# Varying a nanobody against a bacterial HEAT repeat protein

The target was a HEAT repeat protein from bacteria.

Target sequence: MPDVVAFHISRLKDKNPEVRIKSARELGLIGDPIALPALEELFRVETDPEVKRAAQEAGRAIYEKQKSKGQS

Starting nanobody, numbered sequentially along the chain: EVQLVESGGGLVQPGGSLTLSCAASGFSISTYNMAWYRQAPGKKRELVAGIHLIIGPEYMDSVKGRFTISRDNAKNSVYLQMNSLRAEDTAVYYCAAAKRLGSGPDYWGQGTLVTVSS

Folding the sequences together gives this model.
């Protein structure tokens, strides 16, 4: 369980853009803010527009989840 | 040469609106986290609003619902729409750019004065 975030973070550097997209989406679903620096770096260096979009969507999903937790 | 140039400040009545603009040159804002800060006389400079690369906009509590930050990467510019202005919003407003989340700004503008007074 704790390793699943680290697993997907490592997959953000995969040679296959589909793997990068899938792992970015999984990090967004998990919602752990520890992934935000890796997603920022992916967005900054990525040239594939679909991968860039996935990184941004994941970052937004994590941010929204943190705002909900802050209410409790 | 890196520059951030703010504009749009001025004198406005309480309840009024202003739009601040920040034009960047010497770098592309598309790879930076952008923010507006303000500093009132005798007070610390404080974050007003940020617009980050991969997360949604964030705002200080006192401006939520009144201010809206936006960016236009094609124009290399950042904006702050300020509505329902109050006297306590009087300050010099600064545009800032930071390469990484959580680090302090790498670049600052010179500031634009907003005065909210009757």
């Amino acid at each position: 369980m704790p390793d699943v975030v680290a697993f997907h973070i490592s997959r953000l550097k995969d040679k296959n853009p589909e793997v990068r997209i899938k792992s970015a989406r999984e990090l967004g679903l998990i919602g752990d803010p520890i992934a935000l620096p890796a997603l920022e770096e992916l967005f900054r260096v990525e040239t594939d527009p679909e991968v860039k979009r996935a990184a941004q969507e994941a970052g937004r999903a994590i941010y929204e989840k943190q705002k909900s937790k802050g209410q409790s | 040469e890196v520059q951030l140039v703010e504009s749009g400040g001025g004198l406005v009545q309480p309840g009024g609106s202003l739009t601040l603009s920040c034009a960047a040159s010497g770098f592309s804002i598309s790879t930076y986290n952008m923010a507006w800060y303000r500093q009132a006389p005798g007070k610390k400079r404080e974050l007003v609003a940020g617009i980050h690369l991969i997360i949604g906009p964030e705002y200080m509590d006192s401006v939520k619902g009144r201010f809206t930050i936006s960016r236009d990467n094609a124009k290399n510019s950042v904006y702050l729409q300020m509505n329902s202005l109050r006297a306590e919003d009087t300050a010099v407003y600064y545009c800032a750019a930071a390469k990484r989340l959580g680090s302090g700004p790498d670049y600052w503008g010179q500031g634009t004065l907003v005065t909210v007074s009757s």

Every structure and every effect on binding described here was computed rather than measured.

## 1. I54->L + I55->V

We began by examining I54->L + I55->V, in the binder's CDR2 loop. Predicted binding was essentially unaffected, so the start remained the running best. Both mutations exchanged one aliphatic side chain for another. Neither design could be placed reliably on the target, leaving us no contacts to compare.

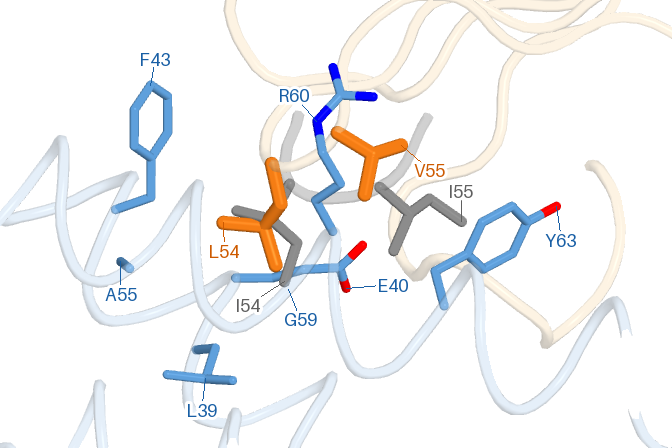
Binder mutations I54->L + I55->V, with old side chains in gray, new ones in orange, and target residues including E40, F43 and Y63 in blue. These views use one predicted model apiece and draw its polar contacts as dashes; the text follows the consensus of the predictions, so the two can differ.

## 2. I54->T + P57->A + K99->E

Predicted affinity for the I54->T + P57->A + K99->E variant went down. CDR2 gained a hydroxyl and lost a rigid proline, while a charge in CDR3 was reversed. Without a dependable pose, we could not tell which mattered.

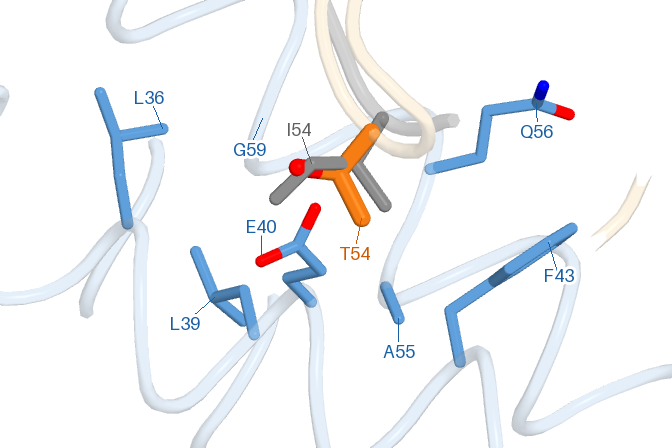
Binder mutation I54->T, with target residues including L39, E40 and F43.

## 3. I55->Y + G56->V + K99->Q

The computed effect of I55->Y + G56->V + K99->Q on binding was detrimental. CDR2 became bulkier and gave up a flexible glycine, and CDR3 lost a positive charge. The loop may have been strained, though the modelled complex was too uncertain to say.

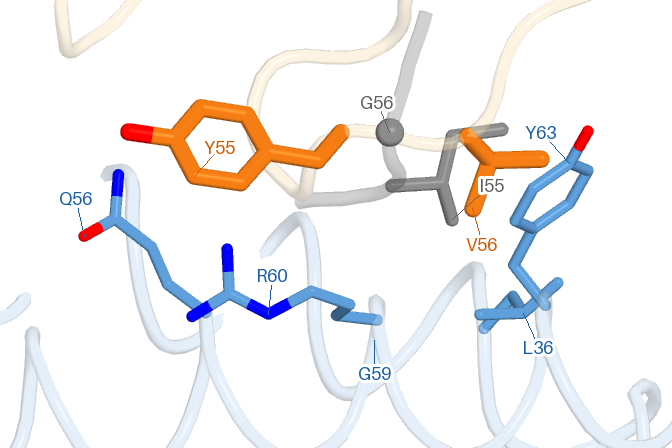
Binder mutations I55->Y + G56->V, with target residues including G59, R60 and Y63.

## 4. L53->A + P57->W + L101->N

With L53->A + P57->W + L101->N, the modelled association with the target seemed to deteriorate. CDR2 and CDR3 each lost a leucine, and a large indole replaced the proline. No trustworthy contacts emerged to explain the decline.

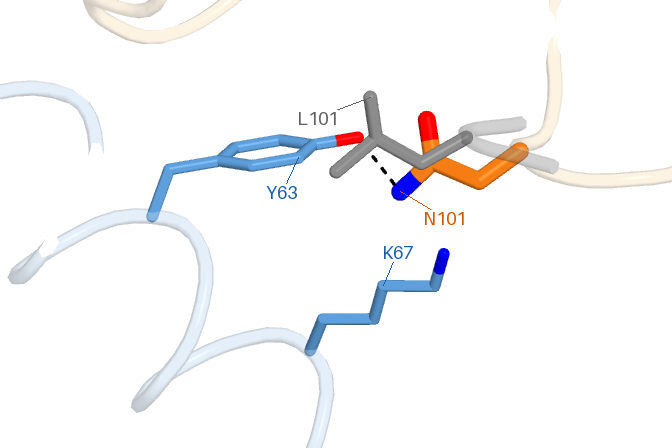
Binder mutation L101->N with target Y63 and K67, the old binder superimposed on the new pose.

## 5. I55->Y + K99->E

In silico, I55->Y + K99->E was expected to lower affinity. We had met both the CDR2 tyrosine and the CDR3 charge reversal in earlier unfavorable combinations, but never alone, so neither could take the blame.

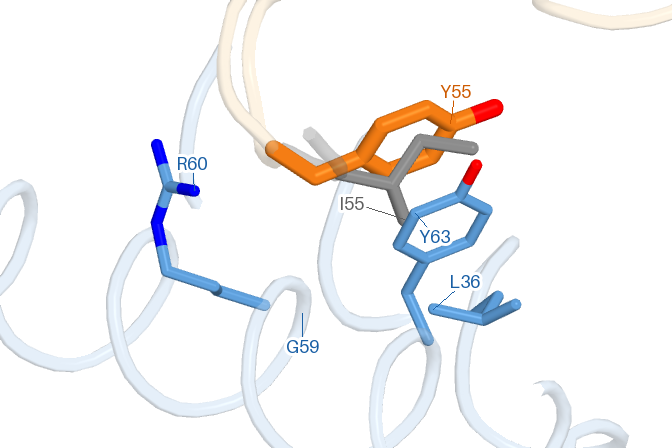
Binder mutation I55->Y, with target L36, G59, R60 and Y63.

## 6. L53->Y + R100->T

The predicted effect of L53->Y + R100->T on binding, judged against the running best, was a reduction. An aromatic ring entered CDR2 and a long, positive side chain left CDR3. The pose stayed unresolved, and we kept the starting design.

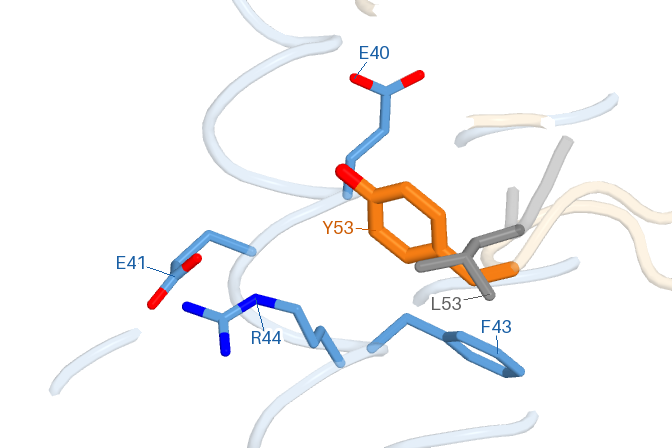
Binder mutation L53->Y, with target E40, E41, F43 and R44.

## 7. S30->R + I54->T

Next we examined S30->R + I54->T. Computed binding was diminished by the pair, which added a positive charge to CDR1 and made CDR2 more polar. Losing hydrophobic surface at position 54 was a possible cause, without structural evidence behind it.

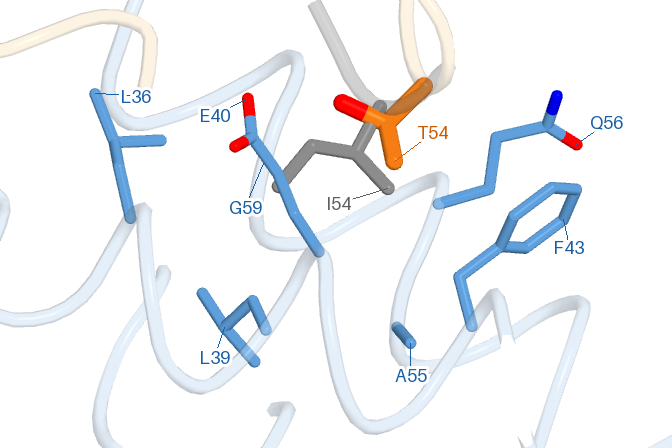
Binder mutation I54->T, with target residues including F43, A55 and G59.

## 8. T31->D + I54->K

Predicted affinity for the T31->D + I54->K variant fell. CDR1 and CDR2 each acquired a charge. Charges are costly to bury without a partner, but we could not establish where either sat against the target.

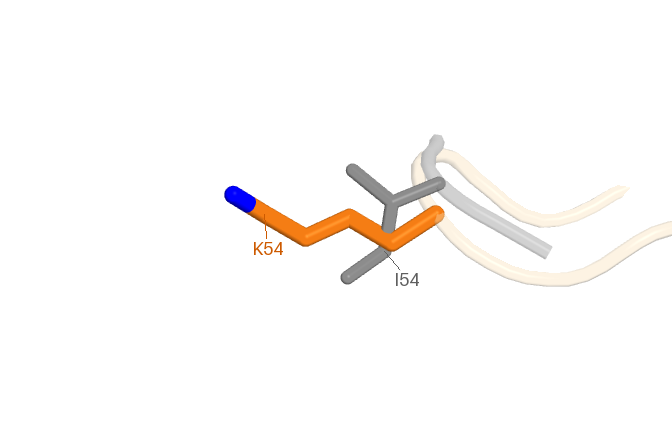
Binder mutation I54->K, the old binder overlaid on the new pose, with no target residue near enough to draw.

## 9. P57->F + E58->W

The modelled effect of P57->F + E58->W on binding was unfavorable. Two neighboring aromatic residues gave CDR2 much more nonpolar surface, yet produced no well-defined interface.

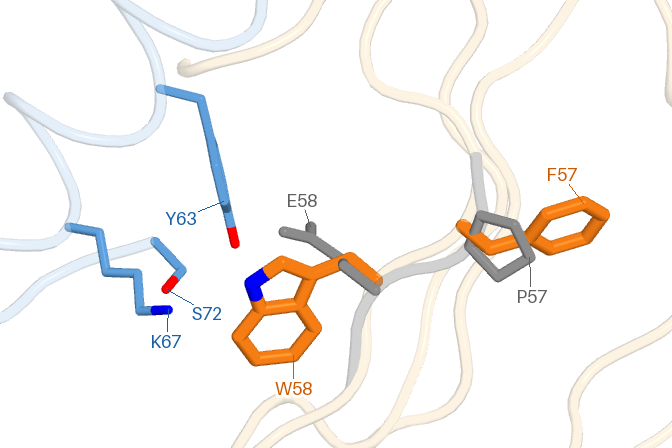
Binder mutations P57->F + E58->W with target Y63, K67 and S72, the old binder superimposed on the new pose.

## 10. I54->T + R100->N

With I54->T + R100->N, the predicted association seemed to weaken. Threonine at CDR2 position 54 had now accompanied three declines, each with different partners. That cast suspicion on it, although here the lost CDR3 arginine could equally have been responsible.

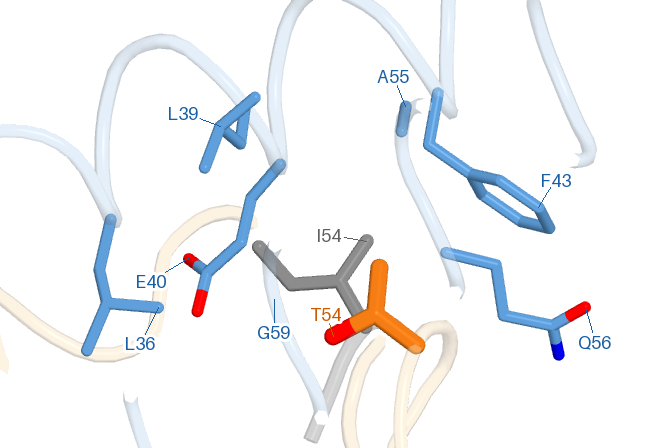
Binder mutation I54->T, with target residues including L36, F43 and Q56.

## 11. L53->F + E58->G

By computation, L53->F + E58->G was expected to reduce affinity. CDR2 gained a ring and traded an acidic residue for glycine. A looser loop costs more to order on binding, but we had no firm pose against which to check that idea.

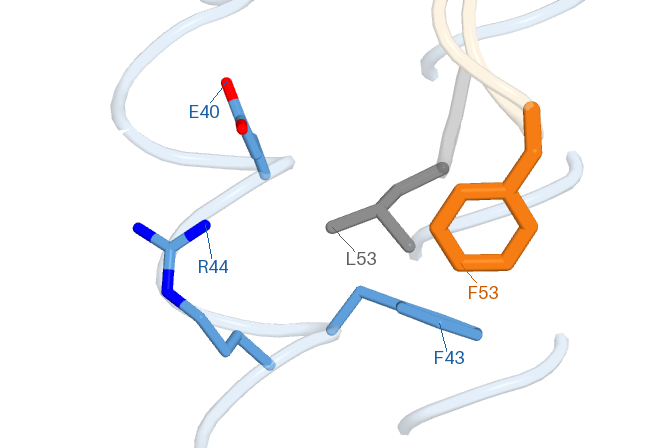
Binder mutation L53->F, with target E40, F43 and R44.

## 12. N33->L + G56->F

Judged against the running best, still the start, the effect of N33->L + G56->F was a reduction in predicted binding. CDR1 lost an amide capable of hydrogen bonding, and a bulky ring replaced the CDR2 glycine. The binder's placement was too doubtful to reveal a cause.

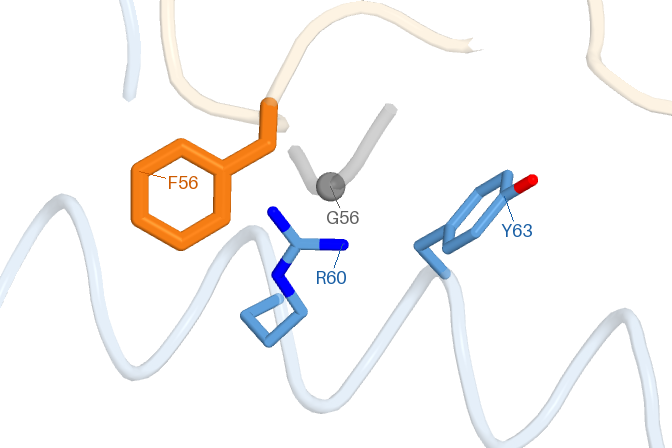
Binder mutation G56->F, with target R60 and Y63.

## 13. I54->V + P57->T

Here we examined I54->V + P57->T. Predicted binding was greatly enhanced, and this variant became the running best.

We now had a credible pose, with CDR2 lying against the target's helices. Binder V54 nestled against target E40, F43 and G59, and made a main-chain to main-chain hydrogen bond with target R60. Binder T57 also reached R60, through a backbone hydrogen bond.

Why might this have helped? Valine is one carbon smaller than isoleucine or leucine and, unlike threonine or lysine, has an entirely nonpolar side chain. It plausibly suited a snug space between a phenyl ring and a glycine. Replacing proline may also have let the backbone adjust, although variants with alanine, tryptophan or phenylalanine there had fared worse. Because the mutations arrived together, we could credit only the pair.

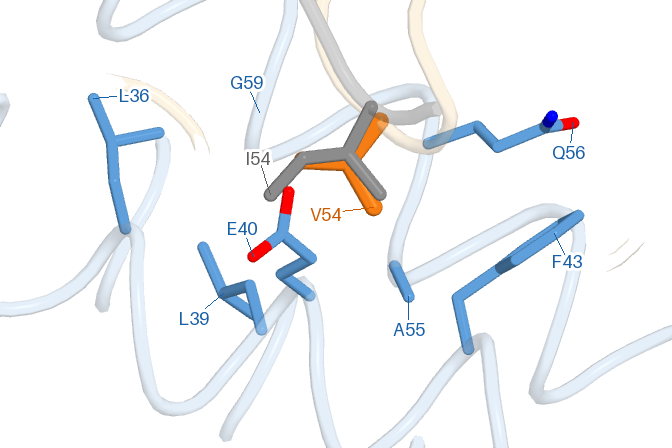
Binder mutation I54->V, with target residues including E40, F43 and G59.

## 14. L53->V + V54->D

Predicted affinity for the L53->V + V54->D variant went down sharply, so we kept the round 13 design.

In that design, binder L53 rested on target E40 and F43 and made a backbone hydrogen bond to target Q56, while binder V54 shared the same patch. After the mutations, the pose was no longer reliable. Aspartate would have brought a negative charge against a nonpolar ring and beside a glutamate, a likely penalty. Shortening residue 53 may have cost packing as well.

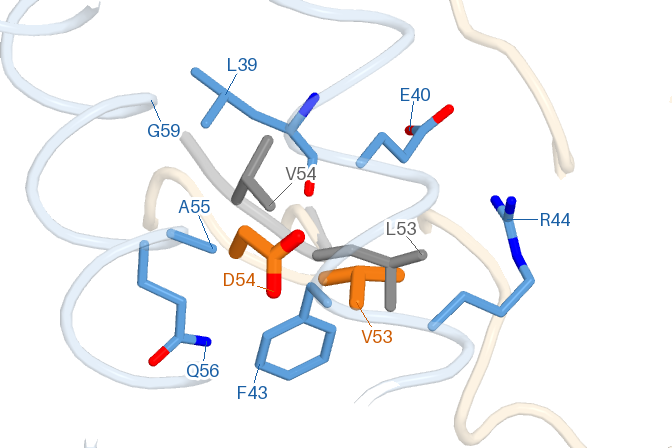
Binder mutations L53->V + V54->D with target residues including E40, F43 and R44, the variant overlaid on the earlier design's pose.

## 15. T57->E + K99->Y

The computed effect of T57->E + K99->Y on binding was favorable, and both mutations entered the running best.

In CDR3, binder K99 had lain against target R44 and formed a backbone hydrogen bond with it, bringing two positive charges close together. Y99 preserved the packing and the bond without the charge, so relief of repulsion was a reasonable explanation. Aromatic rings also tend to pair well with arginine.

Binder E57 kept the backbone bond to target R60 that threonine had made, and its contribution could not be separated. Elsewhere, binder L53 picked up contact with target R44, and binder V54 with target A55.

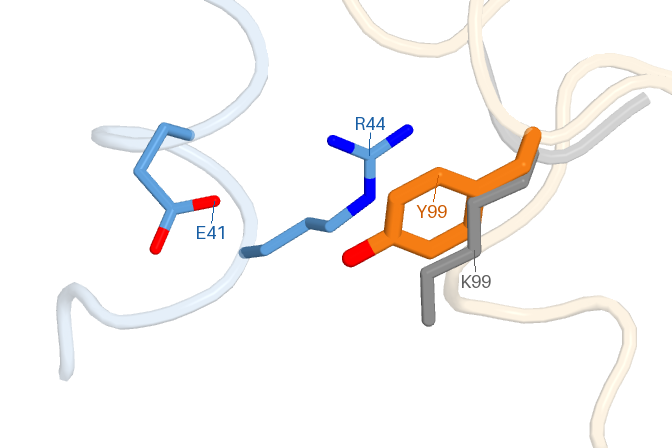
Binder mutation K99->Y, with target E41 and R44.

## 16. E57->T + L101->V + G104->P

With E57->T + L101->V + G104->P, the predicted association seemed to improve, and all three mutations were carried forward.

Binder L101 had offered only a backbone hydrogen bond to target E40. V101 retained it and also settled against target L36, P37 and E40, suggesting that the shorter side chain fitted this helix better. Binder L53 regained contact with E40 too.

Back at threonine, binder residue 57 still held its backbone bond to target R60. Neither glycine nor proline at binder position 104 touched the target consistently. Proline might have stiffened CDR3, but this round isolated none of the three.

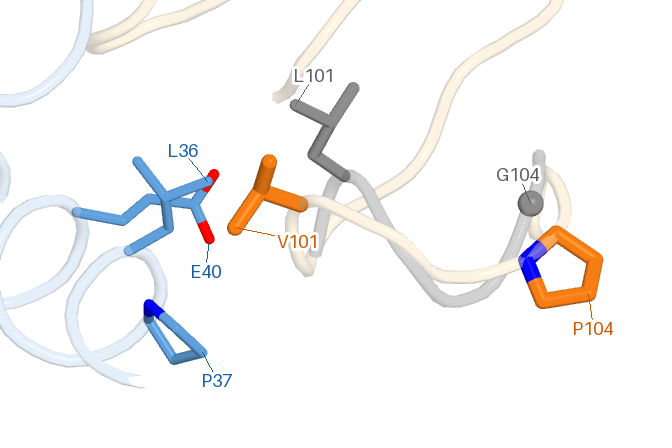
Binder mutations L101->V + G104->P, with target L36, P37 and E40.

## What this target wants from a binder

The best design overall came from round 16 and was predicted to bind far better than the start. It carried I54->V + P57->T + K99->Y + L101->V + G104->P.

Final sequence: EVQLVESGGGLVQPGGSLTLSCAASGFSISTYNMAWYRQAPGKKRELVAGIHLVIGTEYMDSVKGRFTISRDNAKNSVYLQMNSLRAEDTAVYYCAAAYRVGSPPDYWGQGTLVTVSS

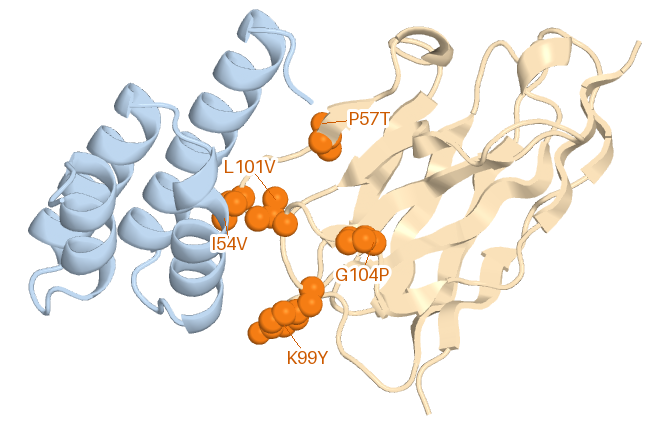
The whole final complex, with the target in pale blue, the binder in pale orange, and side chains that differ from the start as orange spheres.

CDR2 carried the center of this confidently modelled interface. The predictions favored aliphatic side chains at binder positions 53 to 55: leucine against target E40, F43 and R44, a compact valine by target F43, A55 and G59, and isoleucine against target L36, G59 and Y63. Binder position 57 bonded to target R60 through the backbone with either threonine or glutamate, while binder E58 leaned on target Y63 and hydrogen-bonded to it.

In CDR3, the favored designs had an uncharged aromatic at 99, beside target R44, and the best added a small branched hydrophobe at 101. CDR1 supplied hydrogen bonds, one from N33 to target E40 and a backbone bond from T31 to target R44.

The predictions argued against polar or charged residues at binder position 54, a positive charge next to target R44, and replacing binder L53 or G56. Since every round combined mutations, these preferences remained inferences about the individual positions.